Scientist: The target is UPF0102 protein SAMN02910264_00452, from Eubacteriales.
Target sequence: MTNRKTLKQFIGDSGEEASVKMLESEGYKILRRNYAIHNVGEIDIIAEKDGEIHICEVRTRLNIGPYPDSTESVTRSKRNKVVRTAEFFVAENNLYDKNLVFEVVRVTHDKQGNIRRIDCVPF
Starting binder sequence: MSPEEIEIVRRVIATLSRIRDEYRALKAEAEAKGGSGKEDVEYYQAEIQILTSRIKEGYQMLKNA

Predicted structure:
């Protein structure tokens, strides 16, 4: 009864769904979502395109105002956890010959709640 | 929730609904392919179900506001 979703979680979940849809529309094949290794870390989306494995962190924000805020960068600590978690995925799936590409998928909602922008930028 | 937060929830529900309609269209296209589209139909249906659950969560947030 007390595990109802917060507004922040709800916005984040919607951003992840939009990110999956955008990646698919650009030719990515989704390999895994919410891949987690206990006491190591979690990866939001793992996808493949053109023989490369894309390790994606989804960042969602609500842009309440006339101007978009600056993009938050992935912290060094978070980057290290994502990299370590990706190494487990590579080992589990024997992907040693594949290049890994680490990206942030940025999802920005406008003040009306519509998605204004989804883009990918390097870690 | 503030009135601003309530409006945000409503708009997010609308966004999820639009994405779900896109998956419904993709599912229909895959169904028209018959057996060769079966894996795609199953994938799109799973996404539709996830989106429906998230939309329901949004309506529950509005009900509790």
């Amino acid at each position: 009864m007390t595990n109802r979703k917060t507004l922040k979680q709800f916005i984040g979940d919607s951003g992840e769904e939009a990110s999956v849809k955008m990646l698919e529309s650009e030719g990515y094949k989704i390999l895994r979502r919410n891949y987690a290794i206990h006491n190591v870390g979690e990866i939001d989306i793992i996808a493949e395109k053109d023989g490369e494995i894309h390790i994606c962190e989804v960042r969602t924000r609500l842009n309440i105002g006339p101007y978009p805020d600056s993009t938050e960068s992935v912290t060094r600590s978070k980057r290290n956890k994502v990299v370590r978690t990706a190494e487990f995925f590579v080992a589990e799936n024997n992907l040693y010959d594949k290049n890994l590409v680490f990206e942030v998928v940025r999802v920005t909602h406008d003040k009306q709640g519509n998605i204004r922008r989804i883009d990918c930028v390097p870690f | 929730m503030s009135p601003e937060e309530i409006e945000i929830v409503r708009r997010v529900i609308a966004t999820l609904s639009r994405i779900r309609d896109e998956y419904r269209a993709l599912k229909a296209e895959a169904e028209a392919k018959g057996g060769s589209g079966k894996e795609d139909v199953e994938y799109y249906q799973a996404e539709i179900q996830i989106l429906t659950s998230r939309i329901k969560e949004g309506y529950q947030m509005l009900k509790n506001a």
The structures and the binding effects discussed here are all computed predictions; none come from measurements. The first mutation is E22D, in the binder's first helix. What does Glu22 do, and what happens with Asp?

Colleague: In the parent, which is the starting design, Glu22 lies against the target's Lys21 and forms a salt bridge with it. The mutation is predicted to be harmless, with no real change in binding, so the parent stays as it is. Asp22 keeps the salt bridge but loses the broader contact with Lys21. Asp carries the same negative charge on a shorter side chain, which probably explains why so little changes.

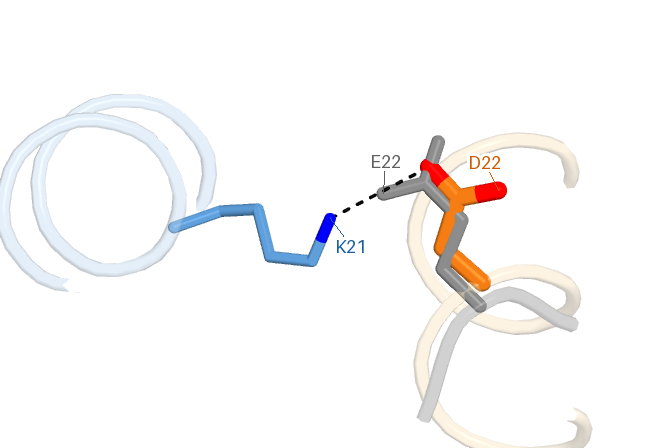
E22D beside the target's Lys21, with the old side chain in gray, the new one in orange and the target in blue. These views use one predicted model apiece and draw its polar contacts as dashes; the text counts only contacts that most of the models share.

Scientist: Next is V12S, also in helix 1. What is Val12 touching?

Colleague: Val12 sits against the target's Phe10, a large hydrophobic side chain. The V12S mutant is computed to be about neutral, and the parent is kept. Ser12 still touches Phe10. Nearby, the binder's Leu16 loses its contact with Phe10, while Ile8 gains one with the target's Ile11. Ser is smaller and more polar than Val, so a cost might be expected; perhaps the contact gained at Ile8 offsets the one lost at Leu16.

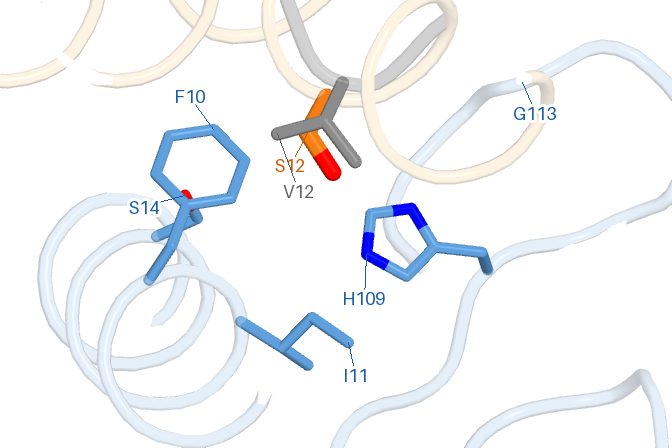
V12S, drawn with the target's Phe10, Ile11, Ser14, His109 and Gly113.

Scientist: And V9P? That is three residues before Val12 on the same helix, so what does Val9 contribute?

Colleague: Val9 is another helix 1 residue resting on the target's Phe10. V9P is predicted to be severely harmful, and the parent does not change. The mutant gives no binding arrangement the prediction can trust, so there are no new contacts to read. The likely reason is the backbone: proline fits poorly inside a helix, and this helix supplies much of the interface.

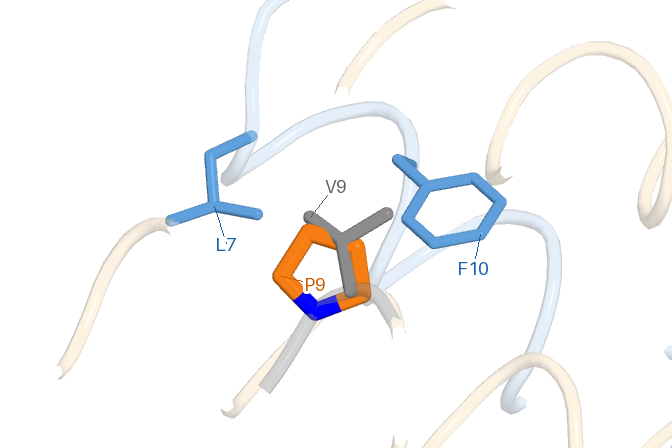
V9P, drawn with the target's Leu7 and Phe10.

Scientist: Now I19Y. What does Ile19 touch, and how does Tyr compare?

Colleague: Ile19, further along helix 1, contacts the target's Ala18 and Lys21. This mutation is predicted to strengthen binding, so the I19Y mutant becomes the parent. Tyr19 touches the same two target residues. Elsewhere, the binder's Tyr43 gains a contact with the target's Ile30, and Glu22 loses its packing against Lys21. Since the direct partners are unchanged, the contact list explains the gain only in part; a larger, aromatic side chain may simply cover this surface better.

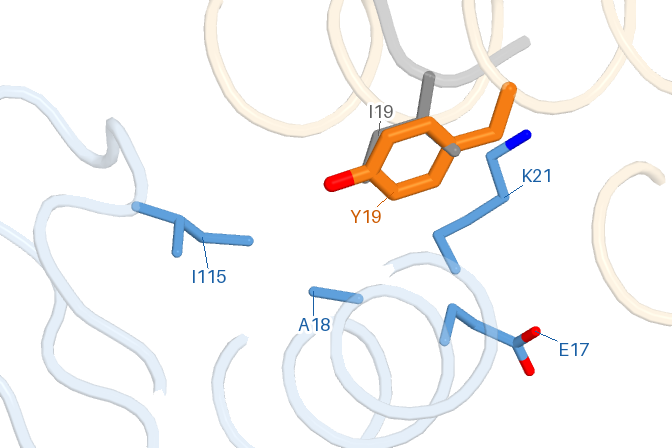
I19Y, drawn with the target's Glu17, Ala18, Lys21 and Ile115.

Scientist: The same position can be tested with another hydrophobic residue: Y19L. Does Leu do the job of Tyr?

Colleague: Tyr19 in the parent contacts the target's Ala18 and Lys21. Y19L is predicted to weaken binding, so Tyr19 stays. Leu19 reaches both of those residues too. The binder's Thr15 gains a contact with the target's Ile115, and Glu22 regains one with Lys21, but Tyr43 loses Ile30. Leu is close to the original Ile in size and character, so this result fits the previous one: the aromatic ring seems to matter here, beyond mere hydrophobicity.

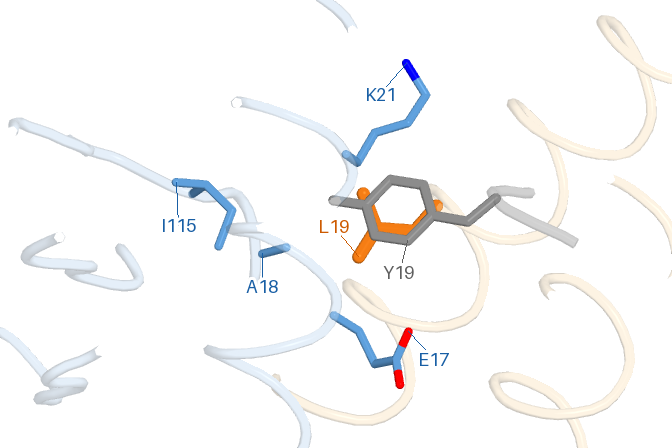
Y19L, drawn with the target's Glu17, Ala18, Lys21 and Ile115.

Scientist: Back to position 12, this time with V12I. Val12 still touches Phe10, I assume?

Colleague: Yes, the target's Phe10 is its one partner in the parent. V12I is predicted to bind more tightly, and it is carried forward as the new parent. Ile12 keeps Phe10 and adds contacts with the target's Ile11 and Ser14. Ile is slightly larger than Val and just as hydrophobic, so the extra bulk probably lets it cover more of the target around Phe10.

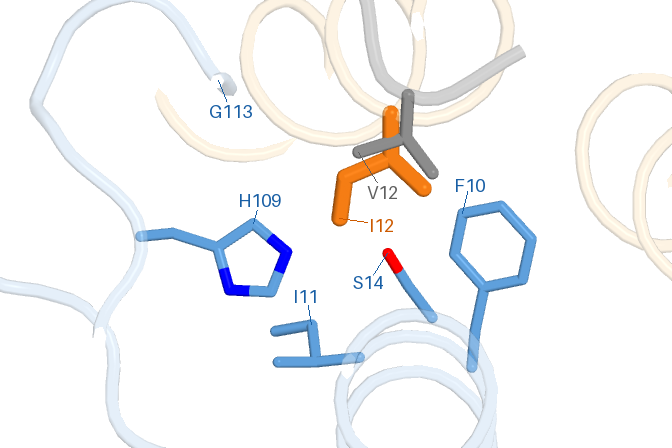
V12I, drawn with the target's Phe10, Ile11, Ser14, His109 and Gly113.

Scientist: T15L puts a hydrophobic residue one turn before Tyr19. What is Thr15 doing?

Colleague: In this parent Thr15 has no lasting contact with the target. The T15L mutant is computed to be neither favorable nor unfavorable, and the parent remains. Leu15 makes only a marginal contact with the target's Ile115. Meanwhile the binder's Ile8 loses Leu62 and Arg11 loses Gly113. A larger hydrophobic side chain seems to gain little here because it finds so little to cover.

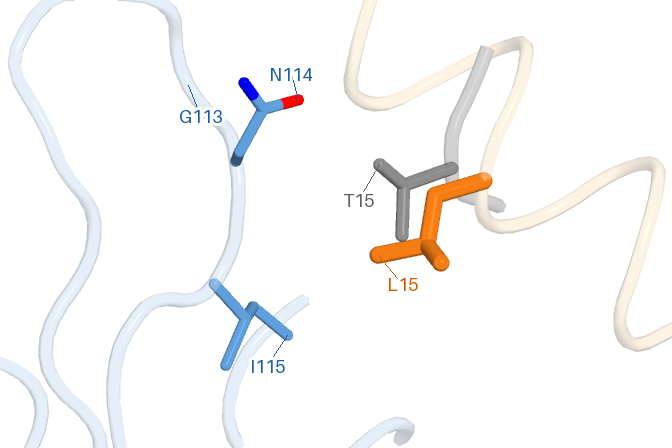
T15L, drawn with the target's Gly113, Asn114 and Ile115.

Scientist: Let's move to helix 2 with E47D. What surrounds Glu47?

Colleague: It forms a salt bridge with the target's Arg33, while the target's Glu17, of like charge, sits close by. E47D is predicted to leave binding about where it was, so Glu47 is retained. Asp47 no longer makes the salt bridge and now lies near another acid, the target's Glu24. In partial exchange, the binder's Tyr43 hydrogen-bonds to the backbone of Ile30 and touches Lys29, though it loses its packing on Ile30, and Glu22 touches Lys21 again. The shorter Asp may fall short of Arg33, with those other changes making up for it.

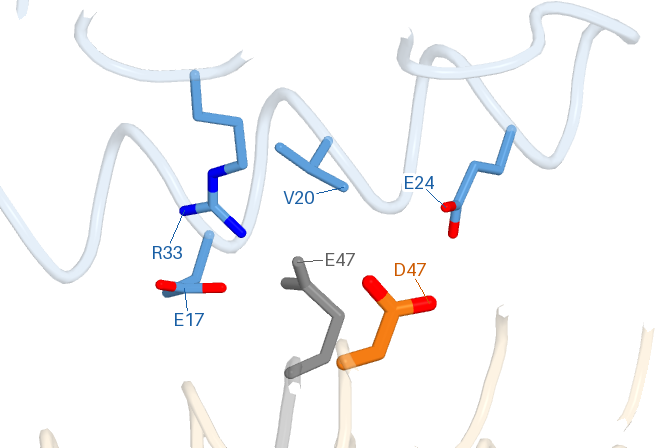
E47D, drawn with the target's Glu17, Val20, Glu24 and Arg33.

Scientist: R11N swaps a long, charged side chain for a short, neutral one. What does Arg11 contact?

Colleague: Arg11 lies over a loop of the target, against Gln112 and Gly113. The R11N mutation is predicted to stabilize the complex, and the mutant becomes the parent. Asn11 makes a hydrogen bond to the backbone of Gln112. A compact polar side chain may suit this loop better than a long charged one, which had no acidic partner there.

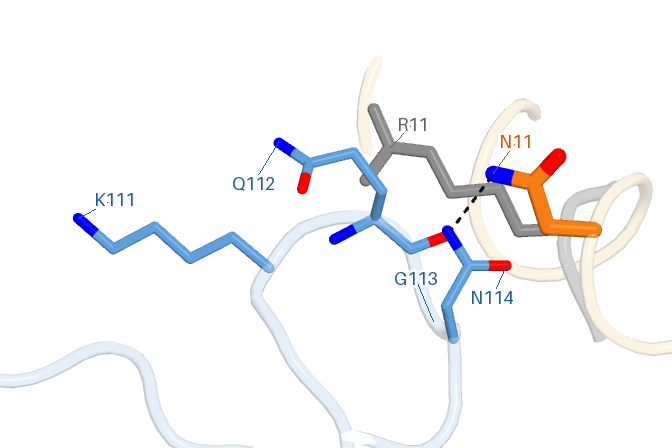
R11N, drawn with the target's Lys111, Gln112, Gly113 and Asn114.

Scientist: E7K reverses a charge near the same loop. How involved is Glu7?

Colleague: Only slightly: it grazes the target's Gln112. The E7K mutant is predicted to be harmless but no improvement, so Glu7 stays. Lys7 has the same slight contact with Gln112, and the binder's Ile8 loses Leu62. Gln112 is uncharged, which probably leaves the reversed charge with little to act on.

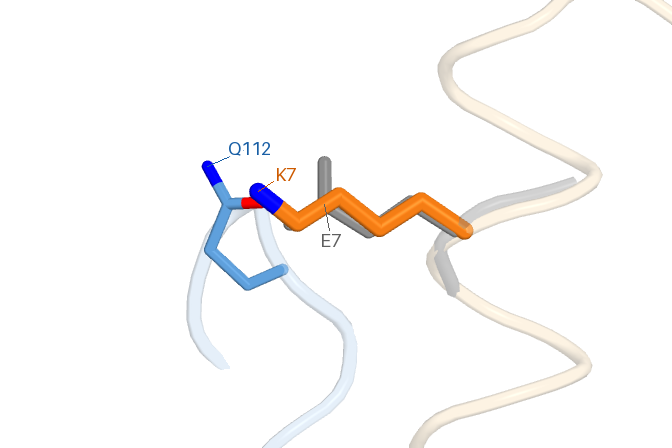
E7K, drawn with the target's Gln112.

Scientist: R54Y, in helix 2, replaces a positive charge with an aromatic ring. What is Arg54 holding?

Colleague: Arg54 forms salt bridges with the target's Asp13 and Glu17 and packs against both. The target's Lys5 and Arg33, of like charge, are also near. R54Y is predicted to destabilize the complex badly, and the parent stands. The mutant yields no dependable bound pose, so Tyr54 has no contacts worth describing. Tyr cannot form salt bridges with the two acids, and losing that pairing is the likeliest cause.

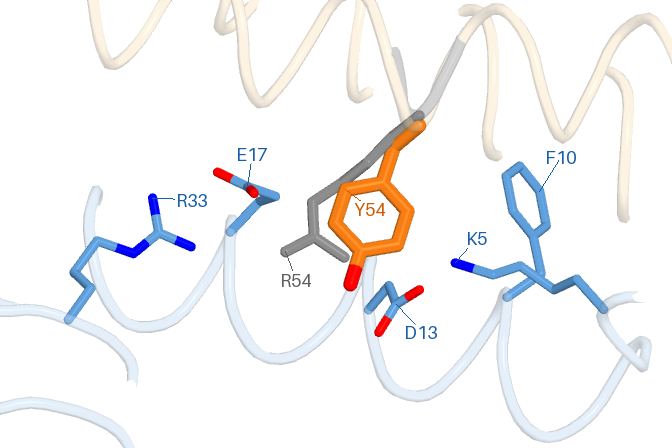
R54Y, laid onto the earlier design's pose, with the target's Lys5, Phe10, Asp13, Glu17 and Arg33.

Scientist: L16F comes next, in the middle of helix 1. What does Leu16 touch?

Colleague: The target's Phe10 and Glu17. L16F is computed to be favorable, and it is carried forward as the parent. Phe16 keeps both contacts and adds the target's Asp13 and Ser14. Around it, the binder's Ile13 gains Phe10, Glu39 forms a salt bridge with Lys29, and Arg54 forms one with Glu16. The larger aromatic side chain probably covers more of the surface around Phe10.

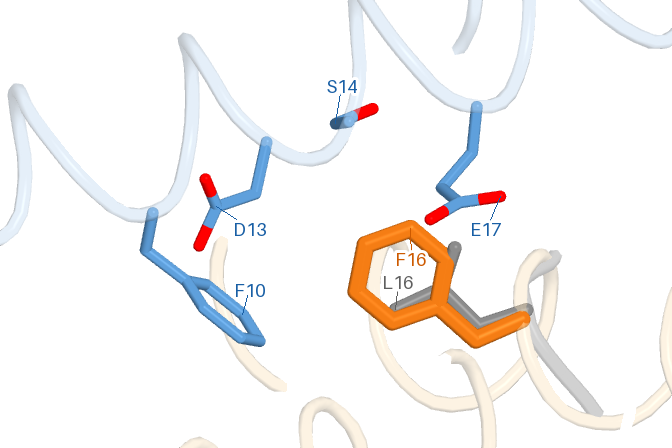
L16F, drawn with the target's Phe10, Asp13, Ser14 and Glu17.

Scientist: With the surroundings changed, Y19L can be asked again. What does Tyr19 touch now?

Colleague: It contacts the target's Glu17, Ala18 and Lys21. Y19L is again predicted to bind more weakly, so Tyr19 remains in the parent. Leu19 keeps Glu17 and Lys21 but loses Ala18, and the binder's Arg54 loses its salt bridge with Glu16. The smaller, non-aromatic side chain probably covers less here, in line with the earlier comparison.

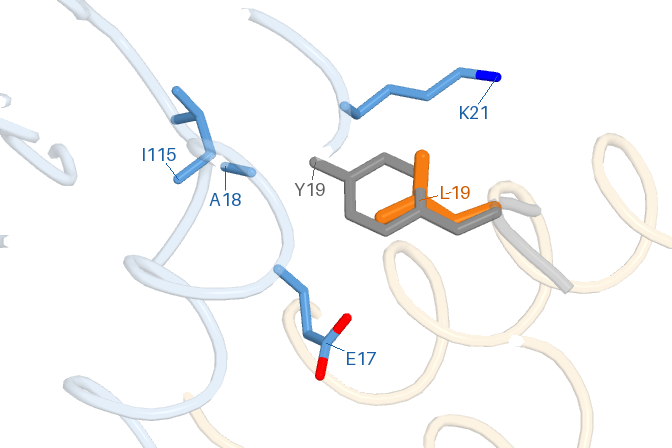
Y19L in the updated parent, drawn with the target's Glu17, Ala18, Lys21 and Ile115.

Scientist: E7Q removes the charge at position 7 instead of reversing it. Does that matter?

Colleague: Glu7 still only brushes the target's Gln112. The E7Q mutation is predicted to make no meaningful difference, and the parent is unchanged. Gln7 has the same faint contact. As with Lys, the charge at this position seems to count for little.

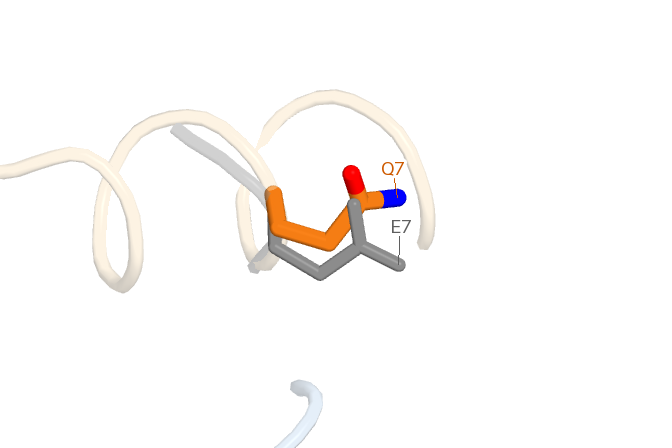
E7Q, with no target residue close enough to be drawn.

Scientist: N64W places a large aromatic residue near the end of helix 2. What is Asn64 near?

Colleague: It makes a slight contact with the target's Arg4. The N64W mutant is computed to be on a par with the parent, which is kept. Trp64 does pack against Arg4, so there is more contact without a predicted benefit. The contacts don't say why; one added partner at this spot may just be worth little.

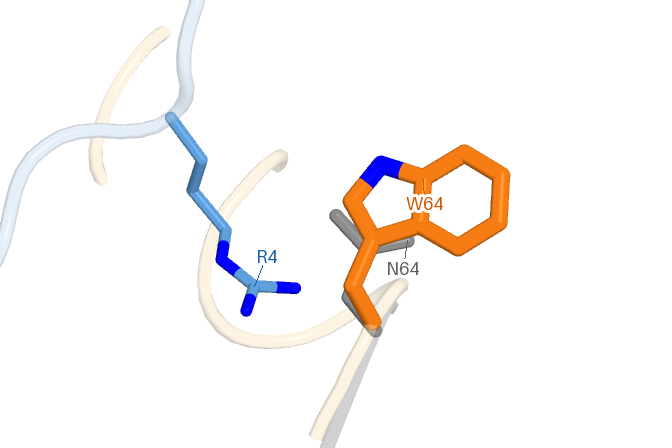
N64W, drawn with the target's Arg4.

Scientist: And G58N, also in helix 2? Gly58 has no side chain to offer.

Colleague: Right, it has only a faint contact with the target's Phe10. G58N is predicted to be strongly harmful, and the parent keeps Gly58. Asn58 has no lasting contact with the target, and the binder's Val9, Ile12 and Ile13 all lose Phe10. Any side chain is bulkier than glycine's, so Asn may crowd a tight spot and disturb how helix 1 meets the target, though the contacts show only the loss.

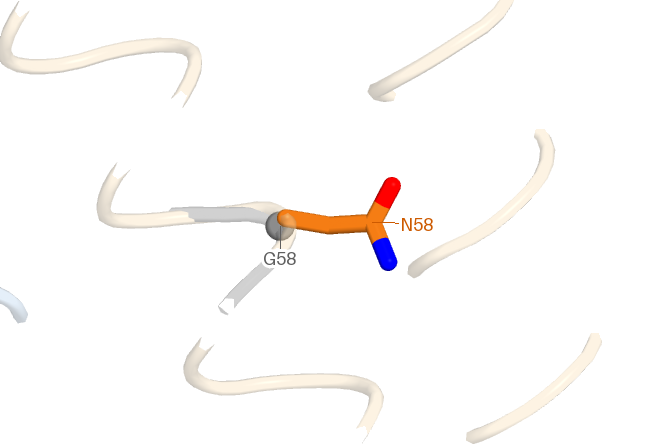
G58N, with the old binder laid onto the new pose and no target residue close enough to be drawn.

Scientist: So which design is the overall best?

Colleague: It is the current parent, which carries I19Y, V12I, R11N and L16F. It is predicted to bind far more tightly than the starting design, with a confidently modelled interface.
Final binder sequence: MSPEEIEIVRNIIATFSRYRDEYRALKAEAEAKGGSGKEDVEYYQAEIQILTSRIKEGYQMLKNA

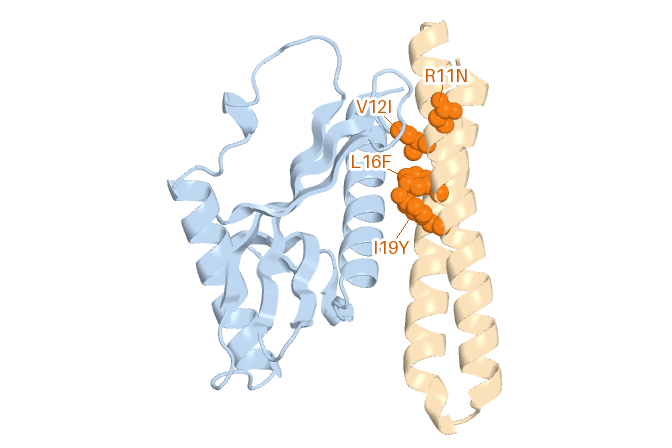
The whole final complex, with the target in pale blue, the binder in pale orange and the side chains that differ from the start as orange spheres.

Scientist: What, then, does this target want from a binder?

Colleague: The predictions favor a hydrophobic face on helix 1, built around the target's Phe10. Val9, Ile12, Ile13 and Phe16 all meet it, and Met61 joins from helix 2. At position 12, Ile is preferred over Val, while Ser is merely tolerated in place of Val. At position 16, Phe is preferred over Leu. Position 19 favors Tyr: it is predicted to be better than Ile, and better than Leu in two different parents.

Charge matters beside that face. Arg54 sits among the target's Asp13, Glu16 and Glu17, and a positive side chain looks important there, although Tyr is the only replacement tried. Near the target's Gln112, the small, polar Asn11 is favored over Arg.

Some positions are forgiving. E22D, E47D, T15L, N64W and both changes at Glu7 are all predicted to make little difference, so extra contact at the edge doesn't guarantee a gain.

What to avoid is proline at position 9, loss of the positive charge at position 54, and Asn in place of Gly58. Each of these is predicted to be very costly, whereas the gains come from better-fitting side chains on an intact helix 1.